# Side-chain changes in a nanobody against a GIY-YIG domain protein

This site on a bacterial GIY-YIG domain-containing protein mixes nonpolar side chains with charged groups, histidines and exposed backbone. A binder has to cover the greasy parts while replacing the hydrogen bonds that polar groups lose with water. All structures and binding effects here, however plausible, are computed rather than measured.

Target sequence: MAWTYILECSDGSFYTGSTALDDVEARVWQHNNDPDRGANFTRKRRPVHLAYAEQFDRIDDAFAREKQIQGWSRAKKLALIHHRGEDLPALAHPKPVAGEPS

Starting nanobody: QVQLVESGGGLVQPGGSLRLSCAASGFTFSYFRMNWVRQPPGKGLEWVSDILGGGGLKTYVDSVEGRFTIIRDNDKKMVYLQMTSLKTEDTAVYYCAKDLLRIKGDYGFHEGQGTQVTVSS

Here is the predicted structure of the unmutated complex.
């Protein structure tokens, strides 16, 4: 299991990454707190917050998605971040995904 | 467990104001985008507003823009919806919601029990 994610940084910039960690929240913690396992970009721009997350079975696919998103303009990243309205399911019946923490 | 508890709803006349509150627990609140969604009587859910974890980016559905303000307090783990210039069309159960993290192409929310807002003369 792997994740592609976008972080909102303290200066309003976005950071795109991927992780093989099962828990993307643990990766956000590393970016905010870990002296070694974050990224230089986010260490200088703490605190960071999760703006987008997308799960994959394989890290290779998550990494490919990361590289795709990294090439996007800020406007295109914002469109992805806000896309939820178009994909909004019937909220009366939210569905947990297999392997996602409850 | 993720818990979201909405409050502050009530009966108000058109043109009135209300402030909804949402108390969050069971997750690292500041990491996650928070949402308000609503269900009008006899209708499906509609998304109203969101706010990113840092509080710097807020969005609204067109029908409430200029009338509603989303606010978060990360220290208190609270989300608010300040509603003004209320219309009868705003009558709904309002839910505070956290996005579920998901497999590509499938979205969902974890929401509370909701709070009723009724706008009626």
């Amino acid at each position: 299991m792997a994740w592609t994610y976008i972080l909102e940084c303290s200066d309003g910039s976005f950071y795109t990454g991927s992780t093989a960690l099962d828990d993307v929240e643990a990766r956000v913690w590393q970016h905010n707190n870990d002296p070694d396992r974050g990224a230089n970009f986010t260490r200088k721009r703490r605190p960071v917050h999760l703006a987008y997350a997308e799960q994959f079975d394989r890290i290779d696919d998550a990494f490919a998605r990361e590289k795709q998103i990294q090439g996007w303009s800020r406007a295109k990243k914002l469109a992805l971040i806000h896309h939820r309205g178009e994909d909004l399911p019937a909220l009366a019946h939210p569905k947990p995904v297999a392997g996602e923490p409850s | 467990q993720v818990q979201l508890v909405e409050s502050g709803g009530g009966l108000v006349q058109p043109g009135g104001s209300l402030r909804l509150s949402c108390a969050a627990s069971g997750f690292t609140f500041s990491y996650f985008r928070m949402n308000w969604v609503r269900q009008p009587p006899g209708k499906g859910l509609e998304w109203v507003s969101d706010i990113l974890g840092g509080g710097g980016l807020k969005t609204y559905v067109d029908s409430v823009e200029g009338r509603f303000t989303i606010i978060r307090d990360n220290d208190k783990k609270m989300v608010y919806l300040q509603m003004t210039s209320l219309k009868t069309e705003d009558t709904a159960v309002y839910y505070c919601a956290k996005d579920l993290l998901r497999i590509k192409g499938d979205y969902g929310f974890h929401e509370g029990q909701g709070t009723q807002v009724t706008v009626s003369s």

Numbering runs sequentially along each chain, not by an antibody scheme. Every change is in the binder, and each variant is built on and compared with the best design so far.

## G56P and L101M

G56 grazes target E8, and L101 rests against target W3. Together the changes are predicted to improve binding, and both are kept. M101 reaches target W3 and A53, while P56 has no steady partner. The pose shifts and binder D50 loses its salt bridge to target R84, so the source of the gain is unclear.

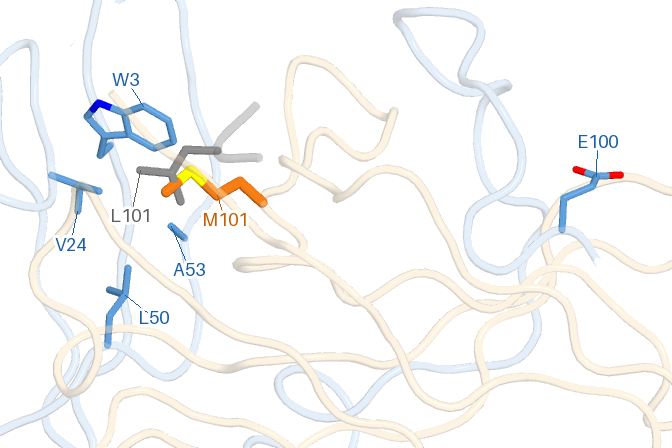
L101M near target W3 and A53, with the old side chain gray, the new one orange and target residues blue. Throughout, dashed lines are the polar contacts of just the one model drawn; the description keeps to bonds found in a majority of the models.

## M101G

M101 lies against target W3 and A53. Removing its side chain is expected to enhance affinity, and G101 carries forward. Glycine only brushes target A53, but the pose shifts again and binder R33 settles against target I81. Less bulk may let the nanobody seat better.

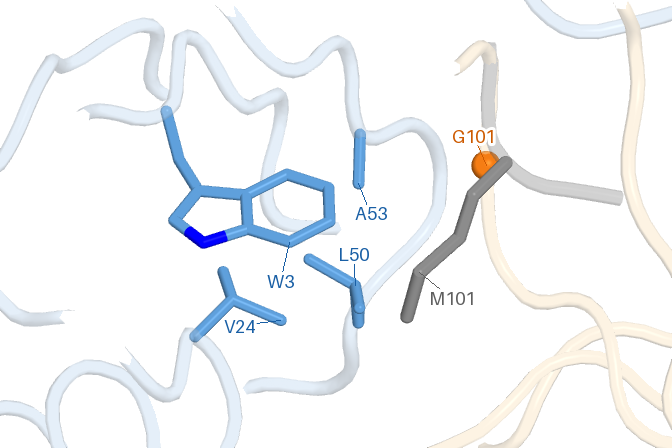
M101G beside target W3 and A53.

## S30Q and Y31L

S30 makes a backbone hydrogen bond to target H49. Y31 covers target E25, V28 and W29 and pairs with the backbone of target L50. Computed binding goes down sharply. Q30 loses its bond, and L31 keeps the backbone pairing but packs only against target E25. Either loss could contribute.

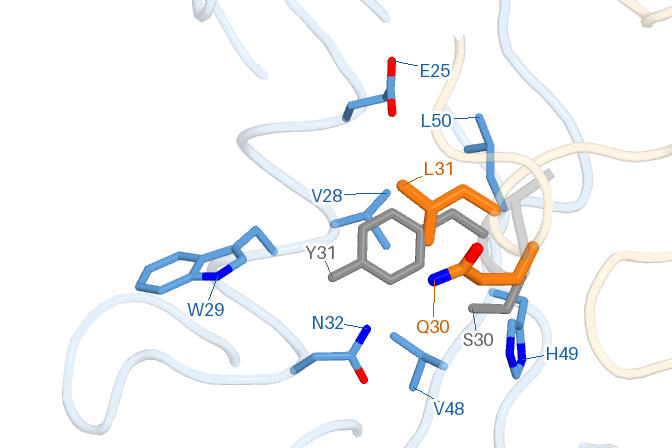
S30Q and Y31L with target E25, V28, W29 and H49.

## F32Y and G53A

F32 contacts target E25 and L50, while G53 skims target E8 and H49. This pair is predicted to destabilize the complex. Y32 adds a hydrogen bond to target E25 and the alanine meets target H49, so the contacts do not explain the decline.

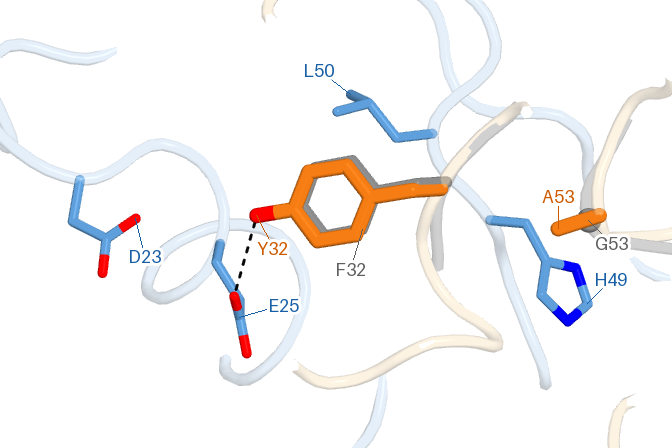
F32Y and G53A near target E25, H49 and L50.

## S30G

S30, with its backbone hydrogen bond to target H49, now changes alone. Glycine is predicted to be tolerated, with no clear gain, so serine stays. The bond disappears, suggesting that it contributes little.

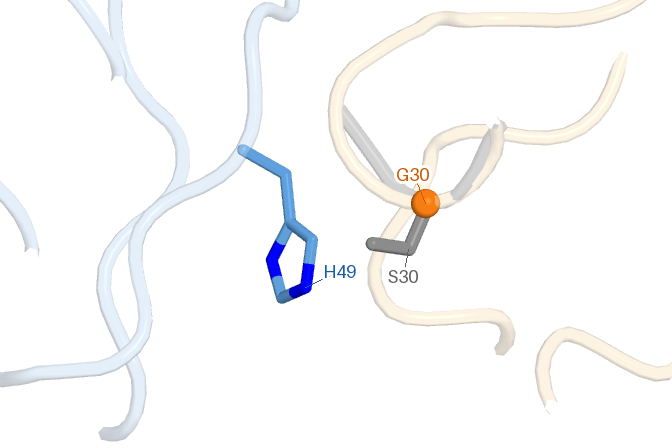
S30G next to target H49.

## R33Y

R33 lies against target I81 and hydrogen-bonds to its backbone. Tyrosine is predicted to be severely damaging. It trades both interactions for contact with target A51, and binder W47 leaves target R84. A broad, rigid ring probably fits poorly here.

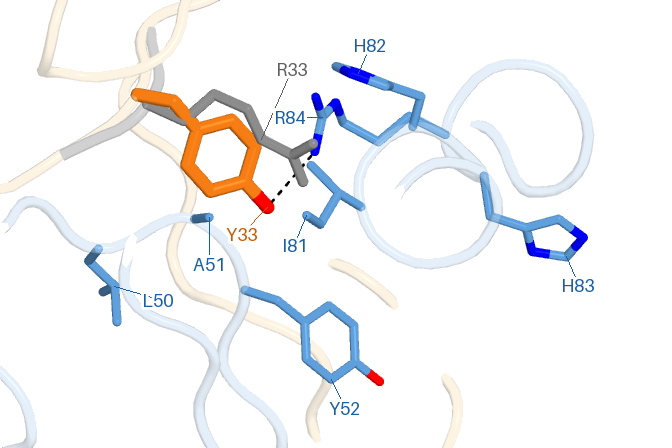
R33Y among target A51, I81 and R84.

## Y31L and T59D

Y31 spans target E25, V28 and W29, and T59 touches target H82. The variant is expected to reduce affinity greatly. D59 gains a salt bridge to target R84, but L31 misses target W29, and binder T28 loses its backbone bond to target E25. The new charge pair apparently cannot offset the lost ring.

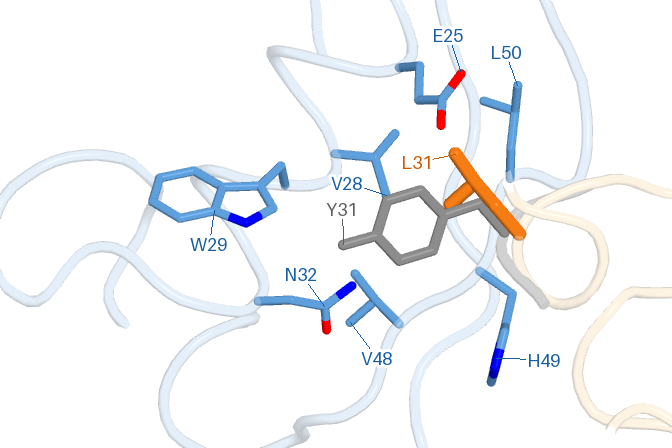
Y31L facing target E25, V28 and W29.

## R102I and I103H

R102 pairs with the target backbone at A53 and Q55, contacts target E54, and makes polar links to target H83 and D87. I103 leans on target Q55. Computed binding is essentially unchanged, and neither change is kept. I102 loses those polar links, gains target Y52 and preserves the pairing, while H103 still meets target Q55. Backbone pairing may matter more here than charge.

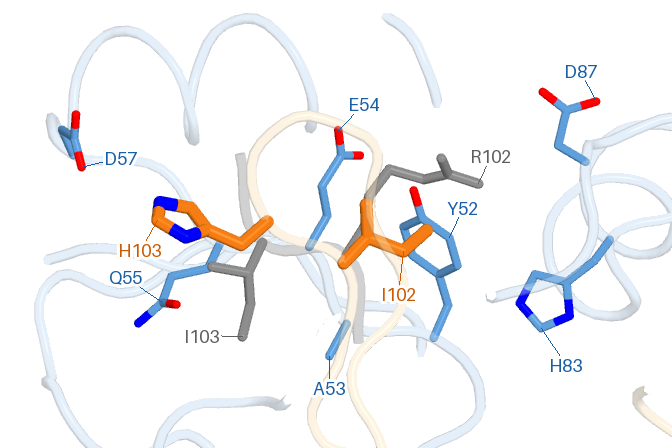
R102I and I103H along target Y52, A53, E54 and Q55.

## Y31M and G53A

Y31 sits on the target helix bearing E25, V28 and W29, and G53 lightly touches target E8 and H49. These changes are predicted to impair binding badly. The alanine contacts target H49, but on the helix M31 holds only V28. A flexible chain seems a poor substitute for a flat ring.

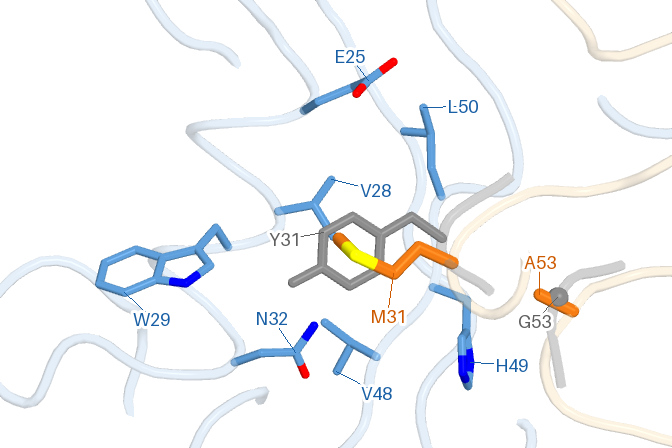
Y31M and G53A with target E25, V28, W29 and H49.

## F27T and Y31H

F27 grazes target E25, on the helix that Y31 covers. The pair is predicted to destabilize the complex strongly. T27 has no lasting contact, H31 loses target E25 and W29, and binder T28 loses both hydrogen bonds to target E25. Binder K98 gains a salt bridge to that glutamate, but the smaller, more polar ring probably covers too little.

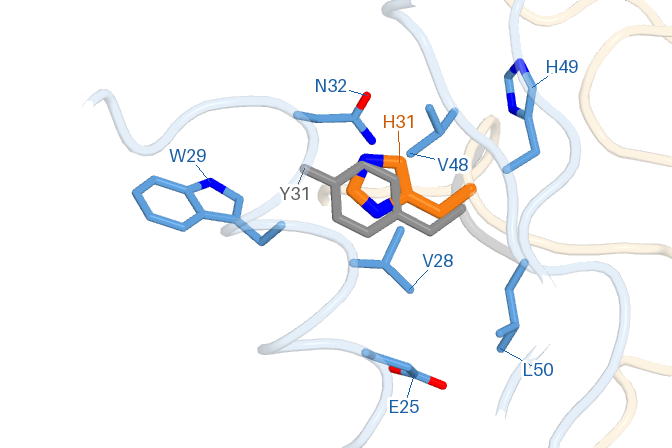
Y31H beside target E25, V28 and W29.

## R33K

R33 both packs against target I81 and bonds to its backbone. Lysine is predicted to be advantageous and joins the best design so far. It keeps the bond without the packing, and binder D50 gains a hydrogen bond to target H82. The slimmer side chain may give its neighbors room.

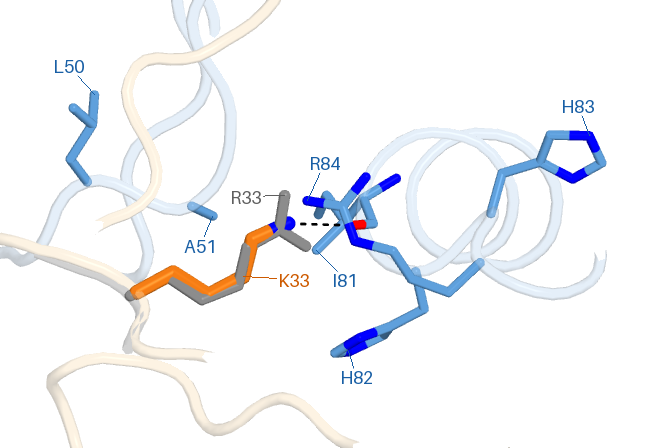
R33K near target I81 and H82.

## K33P and Y107W

K33 bonds to the backbone of target I81, while Y107 only skims target H83, R84 and P89. Computed binding goes up, and both changes carry forward. P33 exchanges that bond for nonpolar contact with target L50 and A51. W107 lies against target Y52, H83 and E86 and hydrogen-bonds to the histidine, while binder R102 gains a salt bridge to target E86. Closer packing at either position could be responsible.

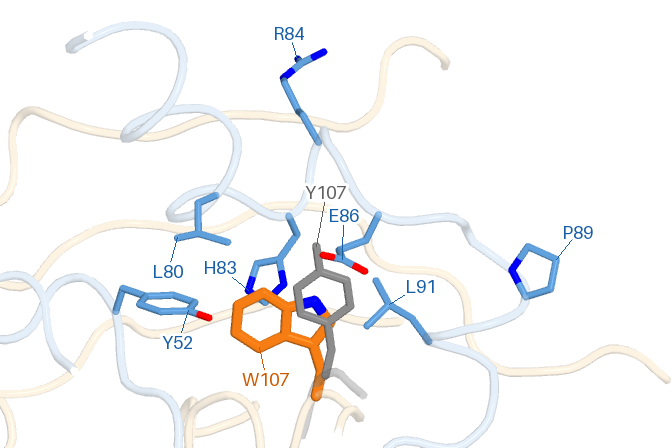
Y107W among target Y52, H83 and E86.

## G53N and L100Y

G53 makes marginal contact with target E8 and H49, as L100 does with target W3 and A53. The variant is expected to reduce affinity. N53 hydrogen-bonds to target H49 and Y100 remains peripheral, so the contacts offer no clear cause. Position 53 may need glycine's backbone freedom, though it never changes alone.

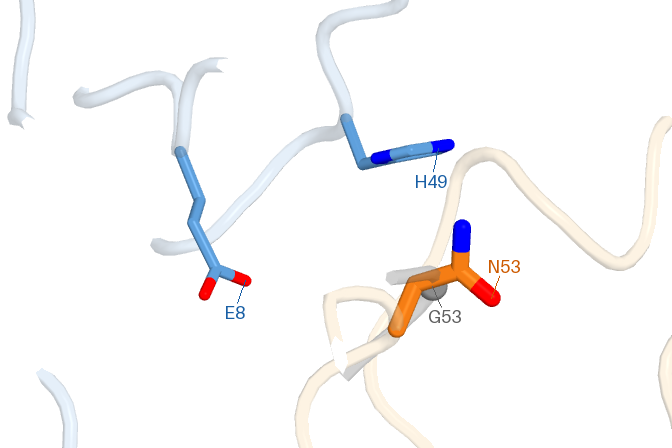
G53N near target E8 and H49.

## T59S

T59 rests on target H82. Serine is predicted to be tolerated without improving binding, so threonine stays. S59 keeps that contact and adds a hydrogen bond to target R84, which may merely replace bonds to water.

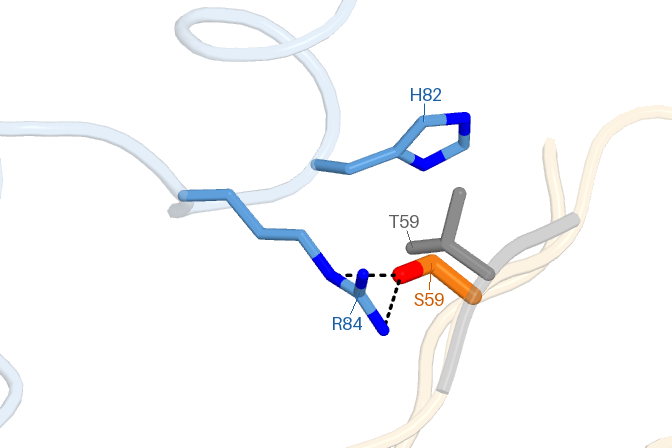
T59S beside target H82 and R84.

## P33M

P33 nestles against target L50 and A51. With methionine, computed binding holds about level, and proline is retained. M33 reaches target I81 instead, suggesting that one nonpolar contact can stand in for another.

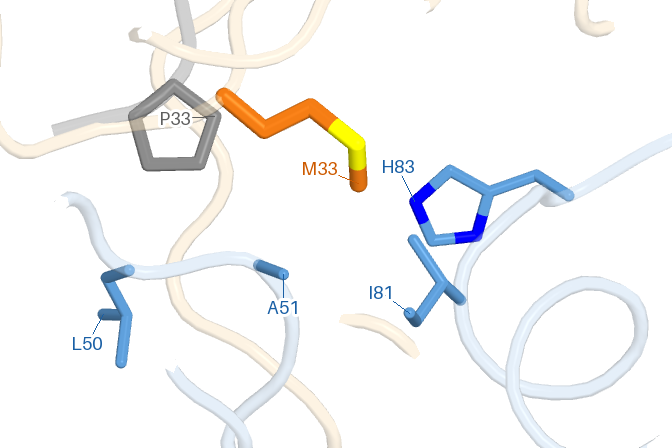
P33M with target L50, A51 and I81.

## G101A

G101 scarcely reaches target A53. Adding a methyl group is predicted to impair binding. The alanine packs against that residue, but binder R102 loses its salt bridge to target E86, and binder W107 its hydrogen bond to target H83. Even a small side chain may displace this loop, consistent with glycine outranking methionine.

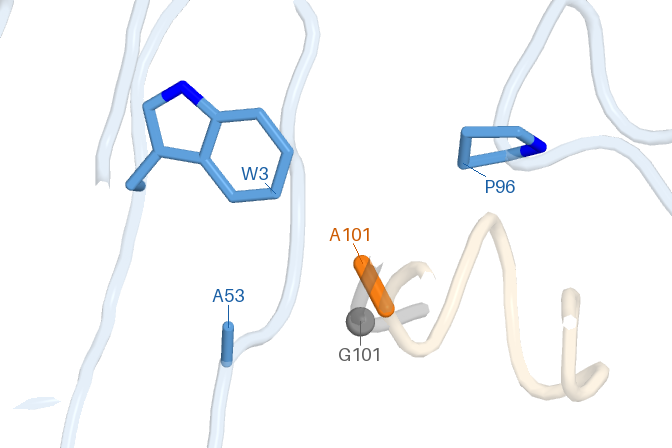
G101A near target W3 and A53.

## Y31M and L52I

Y31 covers target E25, V28 and W29, and L52 contacts target E8, A51 and I81. The combination is predicted to be highly damaging and is dropped. M31 loses target E25, and I52 loses target I81. Losing tyrosine is the likelier cause, given the other variants at 31, although isoleucine's branching may contribute.

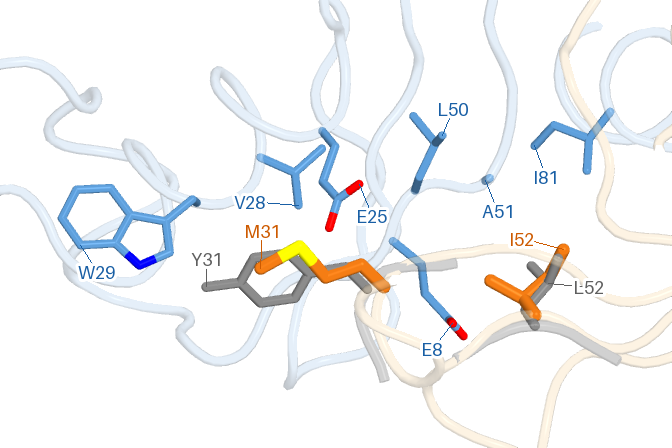
Y31M and L52I with target E8, E25, V28, W29, A51 and I81.

## The final design and what this target wants

The best design overall is the variant that adds K33P and Y107W. Relative to the start it carries R33P, G56P, L101G and Y107W, and it is predicted to bind far better.

Final nanobody: QVQLVESGGGLVQPGGSLRLSCAASGFTFSYFPMNWVRQPPGKGLEWVSDILGGGPLKTYVDSVEGRFTIIRDNDKKMVYLQMTSLKTEDTAVYYCAKDLGRIKGDWGFHEGQGTQVTVSS

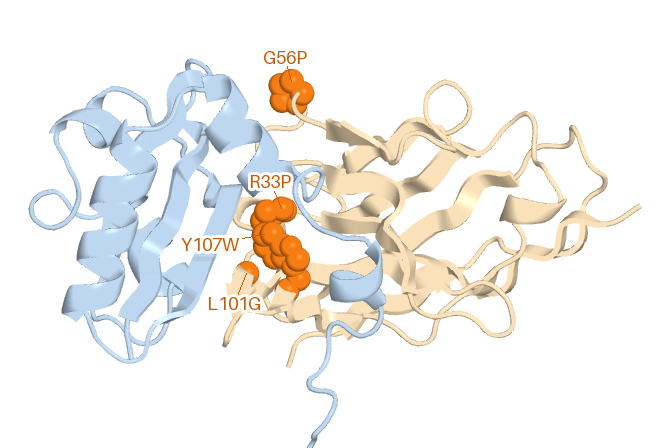
The final complex, with the target pale blue, the binder pale orange and side chains that differ from the start as orange spheres.

The predictions favor tyrosine at binder position 31, covering target E25, V28 and W29. Every variant replacing it fares much worse, though each includes a second change. The modelled interface also uses backbone pairing from 31 to target L50 and from 102 to target A53 and Q55, with binder F32 and L52 supplying nonpolar packing.

Tryptophan at 107, against target Y52, H83 and E86, is favored together with proline at 33. Methionine serves about as well at 33, and lysine outranks arginine. Position 101 does best as glycine.

The predictions argue against tyrosine at 33, added bulk at 101 and, less certainly, any side chain at 53. Extra hydrogen bonds or salt bridges do not reliably raise computed affinity, so fit appears to come first at this site.